Tuning an antibody Fv against a bacterial DJ-1/PfpI family protein

The target, a DJ-1/PfpI family protein or possibly one domain of it: MKKTAVLIYESYCNFEISVALEGLALKNKEIVVFAKRKDLFKSEEGLTVSPDKSIDEIIIDEYDSLLLPGATDIRSAIEDKDILNFIKNLKIK

The starting Fv: VH: QVQLVESGGGVVQPGRSLRLSCAASGFTFSEYFMHWVRQAPGKGLEWVAIILAGIDVSYYADSVKGRFTISRDNSKNTLHLQMNSLRAEDTAIYYCAREDFDLDTLTYNGDMDVWGQGTTVTVSS VL: QSVLTQPPSVSEAPRQRVTISCSGSSSNIRRYNVNWYQQFPGKAPKLLIYYNDDRPSGVSDRFSGSKSGTSASLAISGLQSEDEAYYYCAAIDSSTAADVFGGGTKLTVL

Here is the predicted structure of the unmutated complex.
């Protein structure tokens, strides 16, 4: 079973993905959290979250889906070409 | 009905400038990412630049960075490539191409799915 | 020299099957999806395959893509004379952060 990638960034909205994350966990789907760098990030709700990997570490064939927090900040996130390429190369669910 | 038509190619000397245009029709131009891709005579395809939709962001291949500027005029449904400090290695057919990625719905239905016929740029002395 | 390596030419008889290889690296094919383009002489390229193995509307199911490790393949079954063209693989390359194309493969149907 291929994995689900989750992209986080500063001020992402955790609530927008929480139901999907629970659904994936109930199906024993492996989830890997990615960010631009392996830094600590604050969610919009104030949670401190550590990614599992940087986006540079992705092996795309290990993944069949991408879970994106649906935030107004995605447009600013794609001002980084590496983030844009990451998003474009995964099927969004 | 979806169509892209390039224009503005020609023969120029090294060091000169040239401006290419790409006229779009049959789709909502402002919603699509747009590319320039070139092909030197007898050679393969080389990506040149991309301009995003809905945000003022562009990216360039290293070979053209600092010399070329991609731009769009959504009110006229046109894409442009300003080419400065032209070199012999810039000689190619230049294509504009549409990328089918909708930033609002995050829907991706193909990479460069619509291409123009190309316009030829020759840089020689 | 293209970052993505394709054979310069392949040939096969009508109604047969041919594969076109695309050899890359951990900085491109292993990390990003592969797309394929068909180009007839004097014409613009046409998208044939995206996301490694998906076909746009209007592309025959005789065309199929696959990927393993750092390599990708385009397969064409039931070869027809109308399939004679150049075929290009494409992917993002993380070392340059740019889209890259293979050198292209000329298919001849004998």
């Amino acid at each position: 079973m291929k994995k689900t990638a989750v992209l986080i960034y500063e001020s992402y909205c955790n609530f927008e993905i929480s139901v999907a994350l629970e659904g994936l966990a109930l199906k024993n789907k492996e989830i890997v959290v990615f960010a631009k760098r392996k830094d600590l990030f604050k969610s919009e709700e104030g949670l401190t979250v550590s990614p599992d990997k940087s986006i540079d570490e992705i092996i795309i064939d290990e993944y069949d889906s991408l879970l994106l927090p649906g935030a107004t900040d995605i447009r600013s996130a794609i001002e980084d070409k590496d983030i844009l390429n990451f998003i474009k190369n995964l099927k969004i669910k | 009905q979806v169509q892209l038509v390039e224009s503005g190619g020609g023969v120029v000397q090294p060091g000169r400038s040239l401006r290419l245009s790409c006229a779009a029709s049959g789709f909502t131009f402002s919603e699509y990412f747009m590319h320039w891709v070139r092909q030197a005579p007898g050679k393969g395809l080389e990506w040149v630049a991309i301009i995003l939709a809905g945000i003022d962001v562009s990216y360039y291949a290293d070979s053209v960075k600092g010399r070329f500027t991609i731009s769009r005029d959504n009110s006229k449904n046109t894409l442009h490539l300003q080419m400065n400090s032209l070199r012999a290695e810039d000689t190619a057919i230049y294509y504009c191409a549409r990328e089918d990625f909708d930033l609002d719905t995050l829907t991706y239905n193909g990479d460069m799915d619509v291409w123009g016929q190309g316009t030829t740029v020759t840089v020689s002395s | 020299q293209s970052v993505l390596t394709q054979p310069p030419s392949v040939s096969e008889a009508p109604r047969q099957r041919v594969t076109i290889s695309c050899s890359g690296s951990s900085s491109n094919i292993r990390r990003y999806n592969v797309n394929w383009y068909q180009q007839f002489p004097g014409k613009a390229p046409k998208l044939l395959i995206y996301y490694n193995d998906d076909r746009p509307s209007g592309v025959s199911d005789r065309f199929s893509g696959s990927k393993s490790g750092t390599s990708a393949s385009l397969a064409i079954s039931g070869l027809q004379s109308e399939d004679e063209a150049y075929y290009y693989c494409a992917a993002i390359d993380s070392s340059t952060a740019a889209d890259v194309f293979g050198g292209g493969t000329k298919l001849t149907v004998l």

The site is largely helical, covering target residues 55 to 61 and much of 74 to 92. It mixes hydrophobic side chains, such as I78 and L84, with polar and charged ones, such as K81, N85, K88 and N89. Binder residues are marked HC (heavy chain) or LC (light chain) and numbered sequentially along each chain; unmarked residues are the target's. All structures here are modelled, and all binding effects are computed from them rather than measured. Each step mutates the incumbent, the best design so far, and is judged against it.

In step 1, HC F33->N pushes predicted binding sharply downward. The phenylalanine, in CDR-H1, rests against L84, while the variant yields no reliable model of the complex. A small amide is probably a poor partner for that leucine.

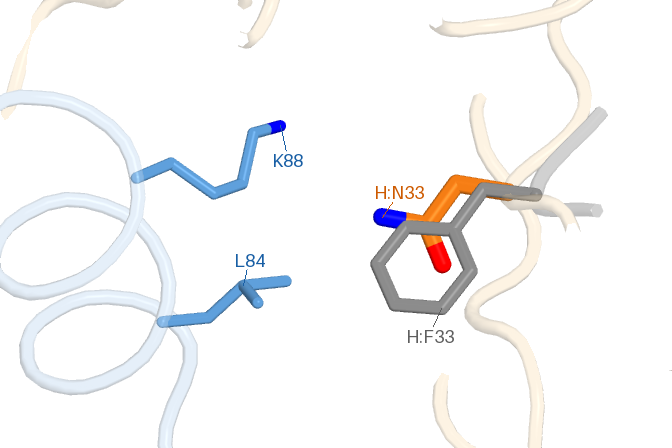
HC F33->N overlaid on the earlier pose near target L84 and K88, with the old side chain gray, the new one orange and target residues blue. The close-ups each come from a single predicted structure, whose polar contacts are dashed; the discussion ignores those that don't recur across predictions.

In step 2, once the HC Y59->R + LC Y32->N variant is adopted, the binder is expected to hold the target more loosely. HC Y59, in CDR-H2, hydrogen-bonds to the backbone of I78, E79 and K81; arginine retains only the E79 bond, though it still lies against K81. In CDR-L1, LC Y32 packs against N85 and N89, whereas asparagine hydrogen-bonds to both but packs only against N89. Either mutation could be responsible.

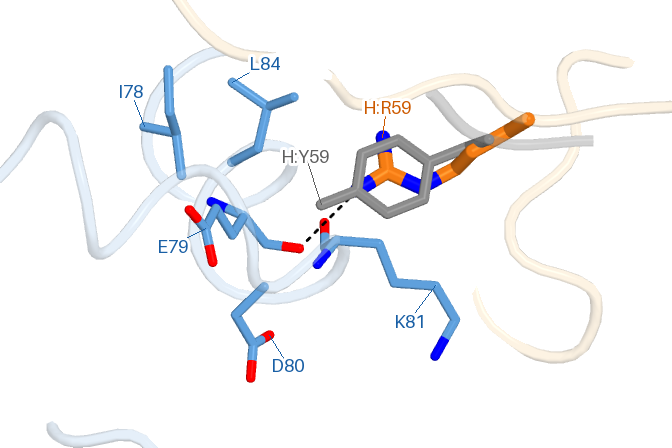
HC Y59->R beside target I78, E79, K81 and L84.

Assuming the binder acquires LC Y32->E alone in step 3, the modelled complex will be less stable. Glutamate touches N89 but not N85. The tyrosine ring seems useful because it is broad enough to cover both.

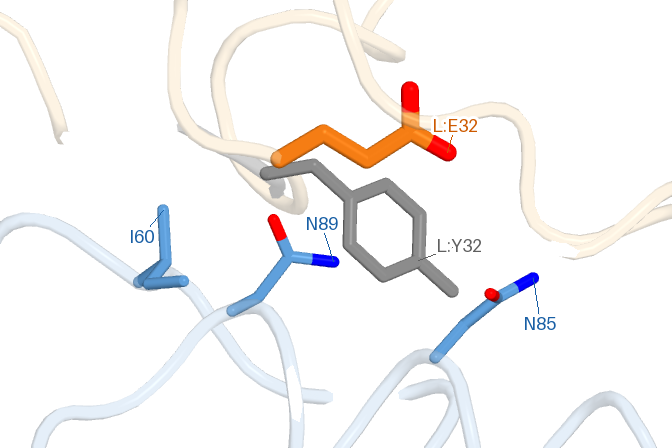
LC Y32->E beside target I60, N85 and N89.

In step 4, HC F33->S drives computed binding far down. As with asparagine, no trustworthy pose emerges. With both small polar replacements faring alike, L84 appears to need a large nonpolar partner here.

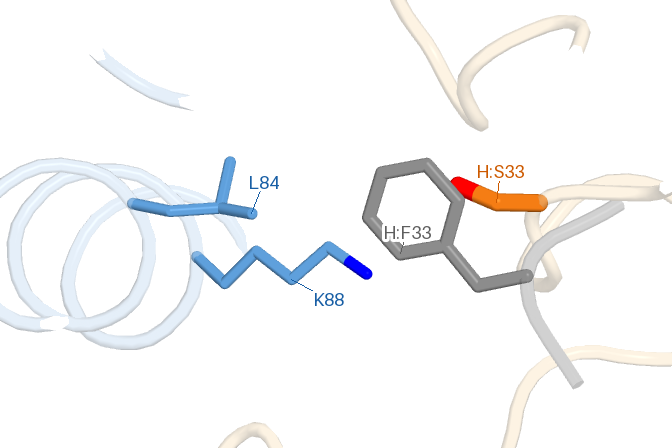
HC F33->S beside target L84 and K88.

With LC Y32->L adopted in step 5, the binder is predicted to bind more loosely. Leucine also keeps N89 and gives up N85, so hydrophobicity alone does not seem to replace the ring's reach. The starting design remains the incumbent.

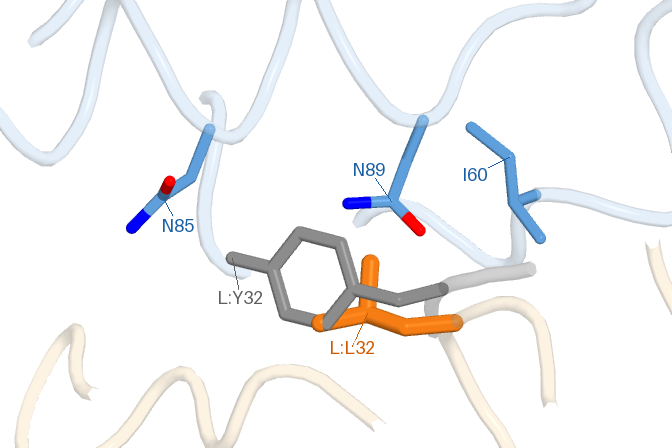
LC Y32->L beside target I60, N85 and N89.

If the binder acquires HC I55->Y + HC L106->H in step 6, the complex is expected to be more stable. At HC 55, in CDR-H2, isoleucine touches R75 and E79, while tyrosine lies against R75 and I78. At HC 106, in CDR-H3, leucine packs against I92, while histidine only grazes I87 and I92. HC Y59 also reaches L84, although the salt bridge from HC D104 to R75 disappears. Aromatic cover for hydrophobic I78 is a plausible benefit, but the credit belongs to the pair. This variant becomes the incumbent.

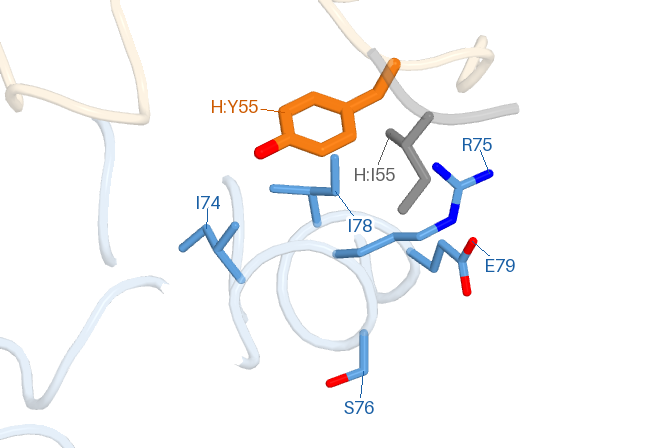
HC I55->Y beside target I74, R75, I78 and E79.

In step 7, HC Y55->V + HC H106->L moves predicted binding downward. Valine keeps R75 but loses I78, and the restored leucine meets L68 and I92. The salt bridge to R75 returns, while HC Y59 leaves L84. This suggests that nonpolar coverage around I78 and L84 matters more than that ion pair, though the two mutations again cannot be separated.

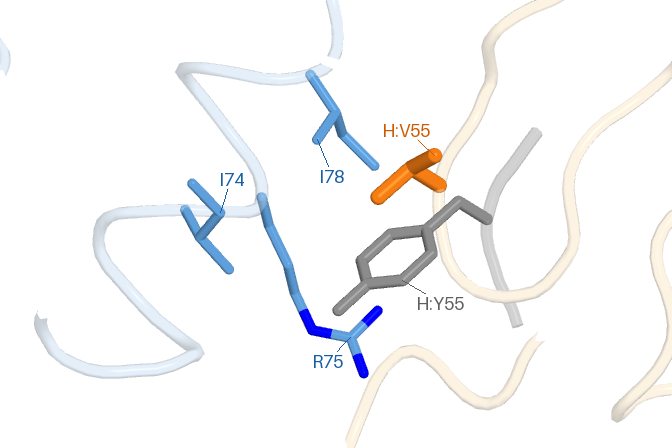
HC Y55->V beside target I74, R75 and I78.

Once LC S95->Y is adopted in step 8, the binder is modelled as binding much more loosely. Both serine and tyrosine merely brush K81 from CDR-L3, and the only loss elsewhere is the contact of LC R30 with I59. The contacts do not explain so large an effect.

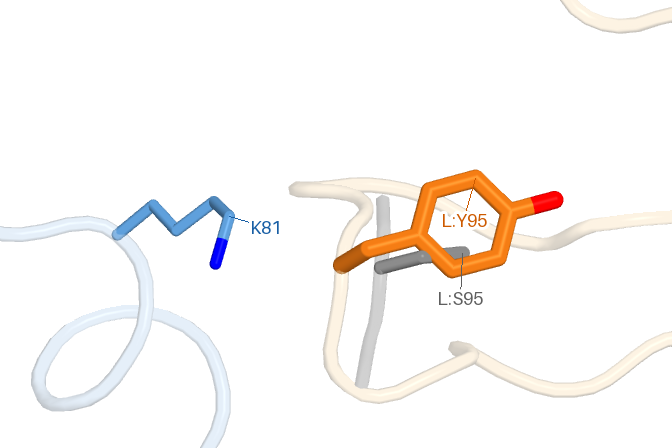
LC S95->Y beside target K81.

Assuming the binder acquires LC Y51->W in step 9, the predicted complex will be more stable. In the incumbent, this CDR-L2 tyrosine touches only K91; tryptophan spreads across N89, L90 and K91. The larger indole probably suits this helix end and adjoining loop by covering more surface. The mutation joins the pair from step 6 in the new incumbent.

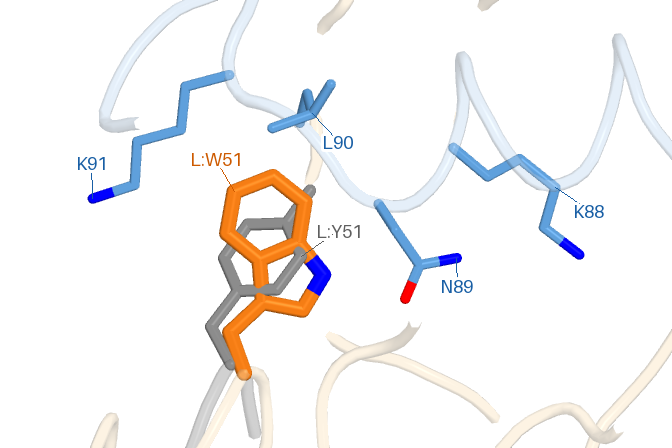
LC Y51->W beside target K88, N89, L90 and K91.

In step 10, HC Y59->H sends computed binding steeply downward. Histidine still contacts K81 but loses the hydrogen bonds to the backbone of I78, E79 and K81. Backbone bonds from LC S94 to K81 and LC T96 to N85 vanish too. Taken with the arginine variant, this suggests that tyrosine places its hydroxyl at a distance and angle that neither substitute reproduces.

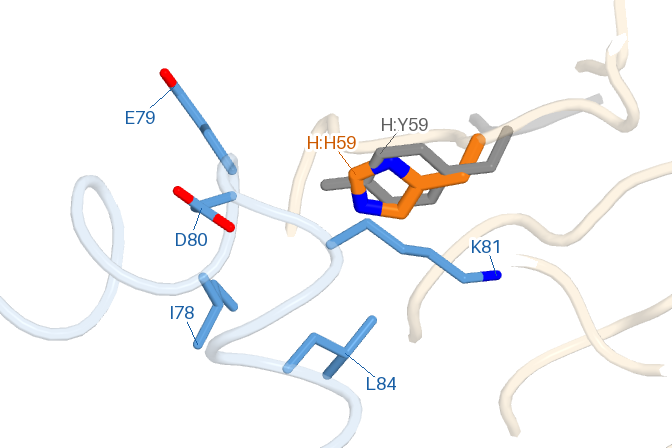
HC Y59->H beside target I78, E79, K81 and L84.

With the LC I92->H variant adopted in step 11, the binder's predicted grip loosens. The isoleucine, in CDR-L3, packs against N85. Histidine keeps that contact, adds a hydrogen bond to N85 and reaches K81, but the backbone bonds of LC S94 and LC T96 are lost. The new contacts may come at the cost of the loop's fit.

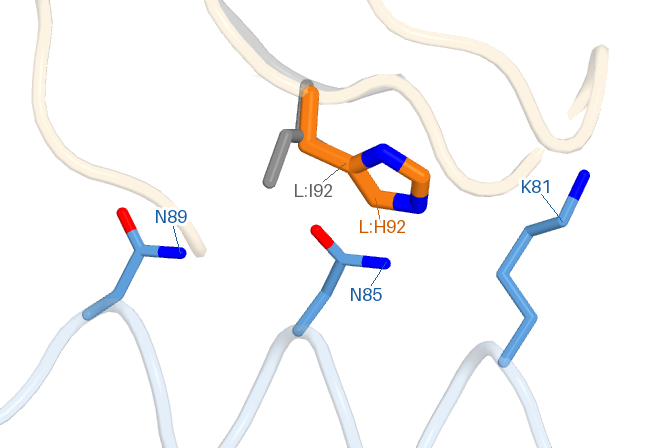
LC I92->H beside target K81, N85 and N89.

Should the binder acquire HC F101->L in step 12, the complex is expected to be less stable. This CDR-H3 phenylalanine lies against K88, whereas leucine finds no consistent partner, and both HC Y59 and LC S94 lose their bonds to K81. An aromatic face can accommodate a lysine's hydrocarbon stem and positive charge, which may be the ring's advantage.

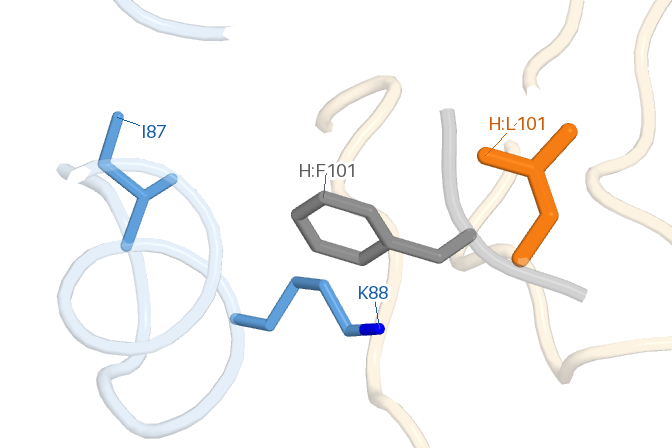
HC F101->L beside target I87 and K88.

In step 13, LC I92->F + LC T96->N pushes modelled binding downward. Phenylalanine packs against N85 as isoleucine does, but asparagine loses the backbone bond that threonine makes to N85. LC S94 trades its bond to K81 for one to D82. CDR-L3 again seems to be reseated, though either mutation could be the cause.

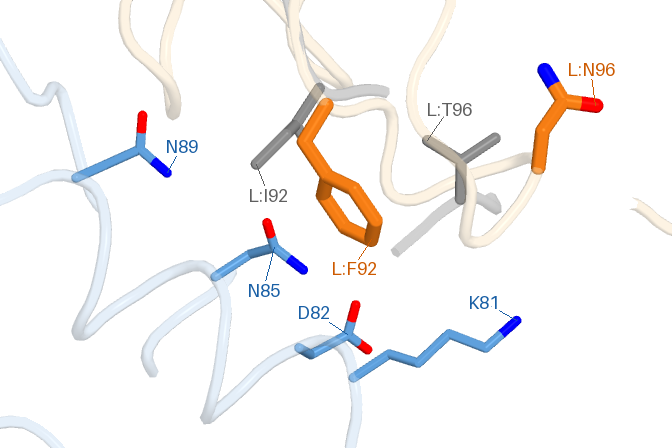
LC I92->F + LC T96->N beside target K81, D82, N85 and N89.

Once HC L52->S + LC I92->S is adopted in step 14, the binder is predicted to bind more loosely. HC L52, in CDR-H2, packs against I78 and L84; serine scarcely reaches I78, and HC Y55 loses that residue as well. The LC serine keeps N85 and adds a hydrogen bond to N89. Thinner cover over the hydrophobic patch is a likely cost, but the LC mutation may contribute.

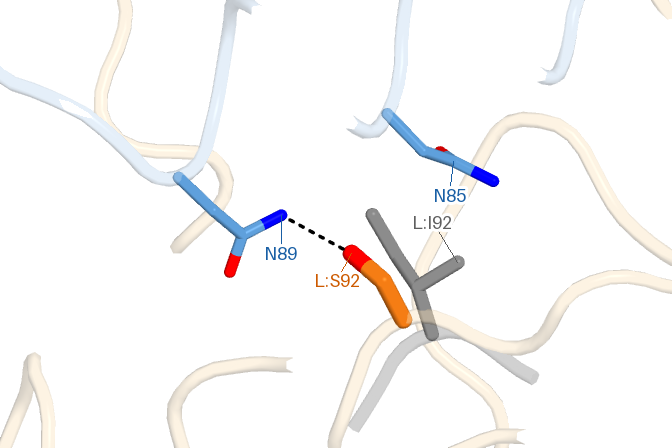
LC I92->S beside target N85 and N89.

Assuming the binder acquires HC L52->G + HC Y55->V in step 15, the computed complex will be far less stable. In the incumbent, the leucine covers I78 and L84 and the tyrosine covers I74 and I78. Shrinking both leaves no dependable pose, probably because too little remains to bury this patch.

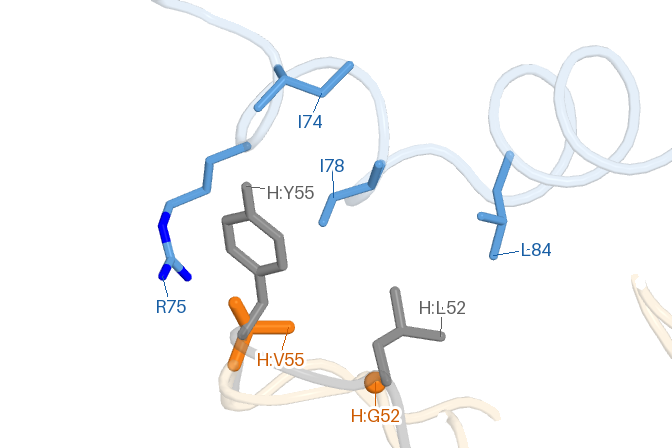
HC L52->G + HC Y55->V overlaid on the earlier pose near target I74, R75, I78 and L84.

The best design overall is the incumbent from step 9, carrying HC I55->Y + HC L106->H + LC Y51->W. It is predicted to bind far better than the start, and its interface is modelled with confidence.

Its sequence: VH: QVQLVESGGGVVQPGRSLRLSCAASGFTFSEYFMHWVRQAPGKGLEWVAIILAGYDVSYYADSVKGRFTISRDNSKNTLHLQMNSLRAEDTAIYYCAREDFDLDTHTYNGDMDVWGQGTTVTVSS VL: QSVLTQPPSVSEAPRQRVTISCSGSSSNIRRYNVNWYQQFPGKAPKLLIYWNDDRPSGVSDRFSGSKSGTSASLAISGLQSEDEAYYYCAAIDSSTAADVFGGGTKLTVL

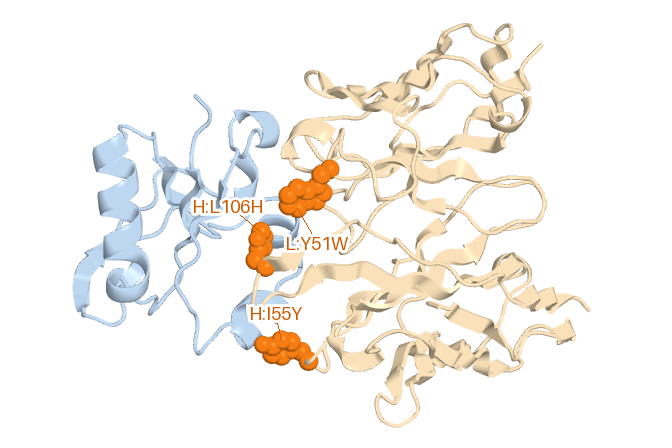
The final complex, with the target pale blue, the binder pale orange and side chains that differ from the start as orange spheres.

For this target, the predictions favor substantial nonpolar cover over I74, I78 and L84, supplied by HC F33, HC L52 and HC Y55, the last supported only alongside HC H106. They favor tyrosine at HC 59 to hydrogen-bond with the backbone from I78 to K81. They also favor broad aromatic faces along the polar stretch that follows: HC F101 on K88, LC Y32 across N85 and N89, and LC W51 over N89 to K91. The salt bridges from HC E99 to K88 and LC K67 to D61 persist, though no step tests them.

The predictions argue against shrinking the hydrophobic anchors or replacing these rings with smaller or more flexible side chains. In CDR-L3 they prefer isoleucine at LC 92, serine over bulky tyrosine at LC 95, and intact backbone bonds to K81 and N85. An added side-chain hydrogen bond is not enough in any variant here to offset lost packing or lost backbone bonds.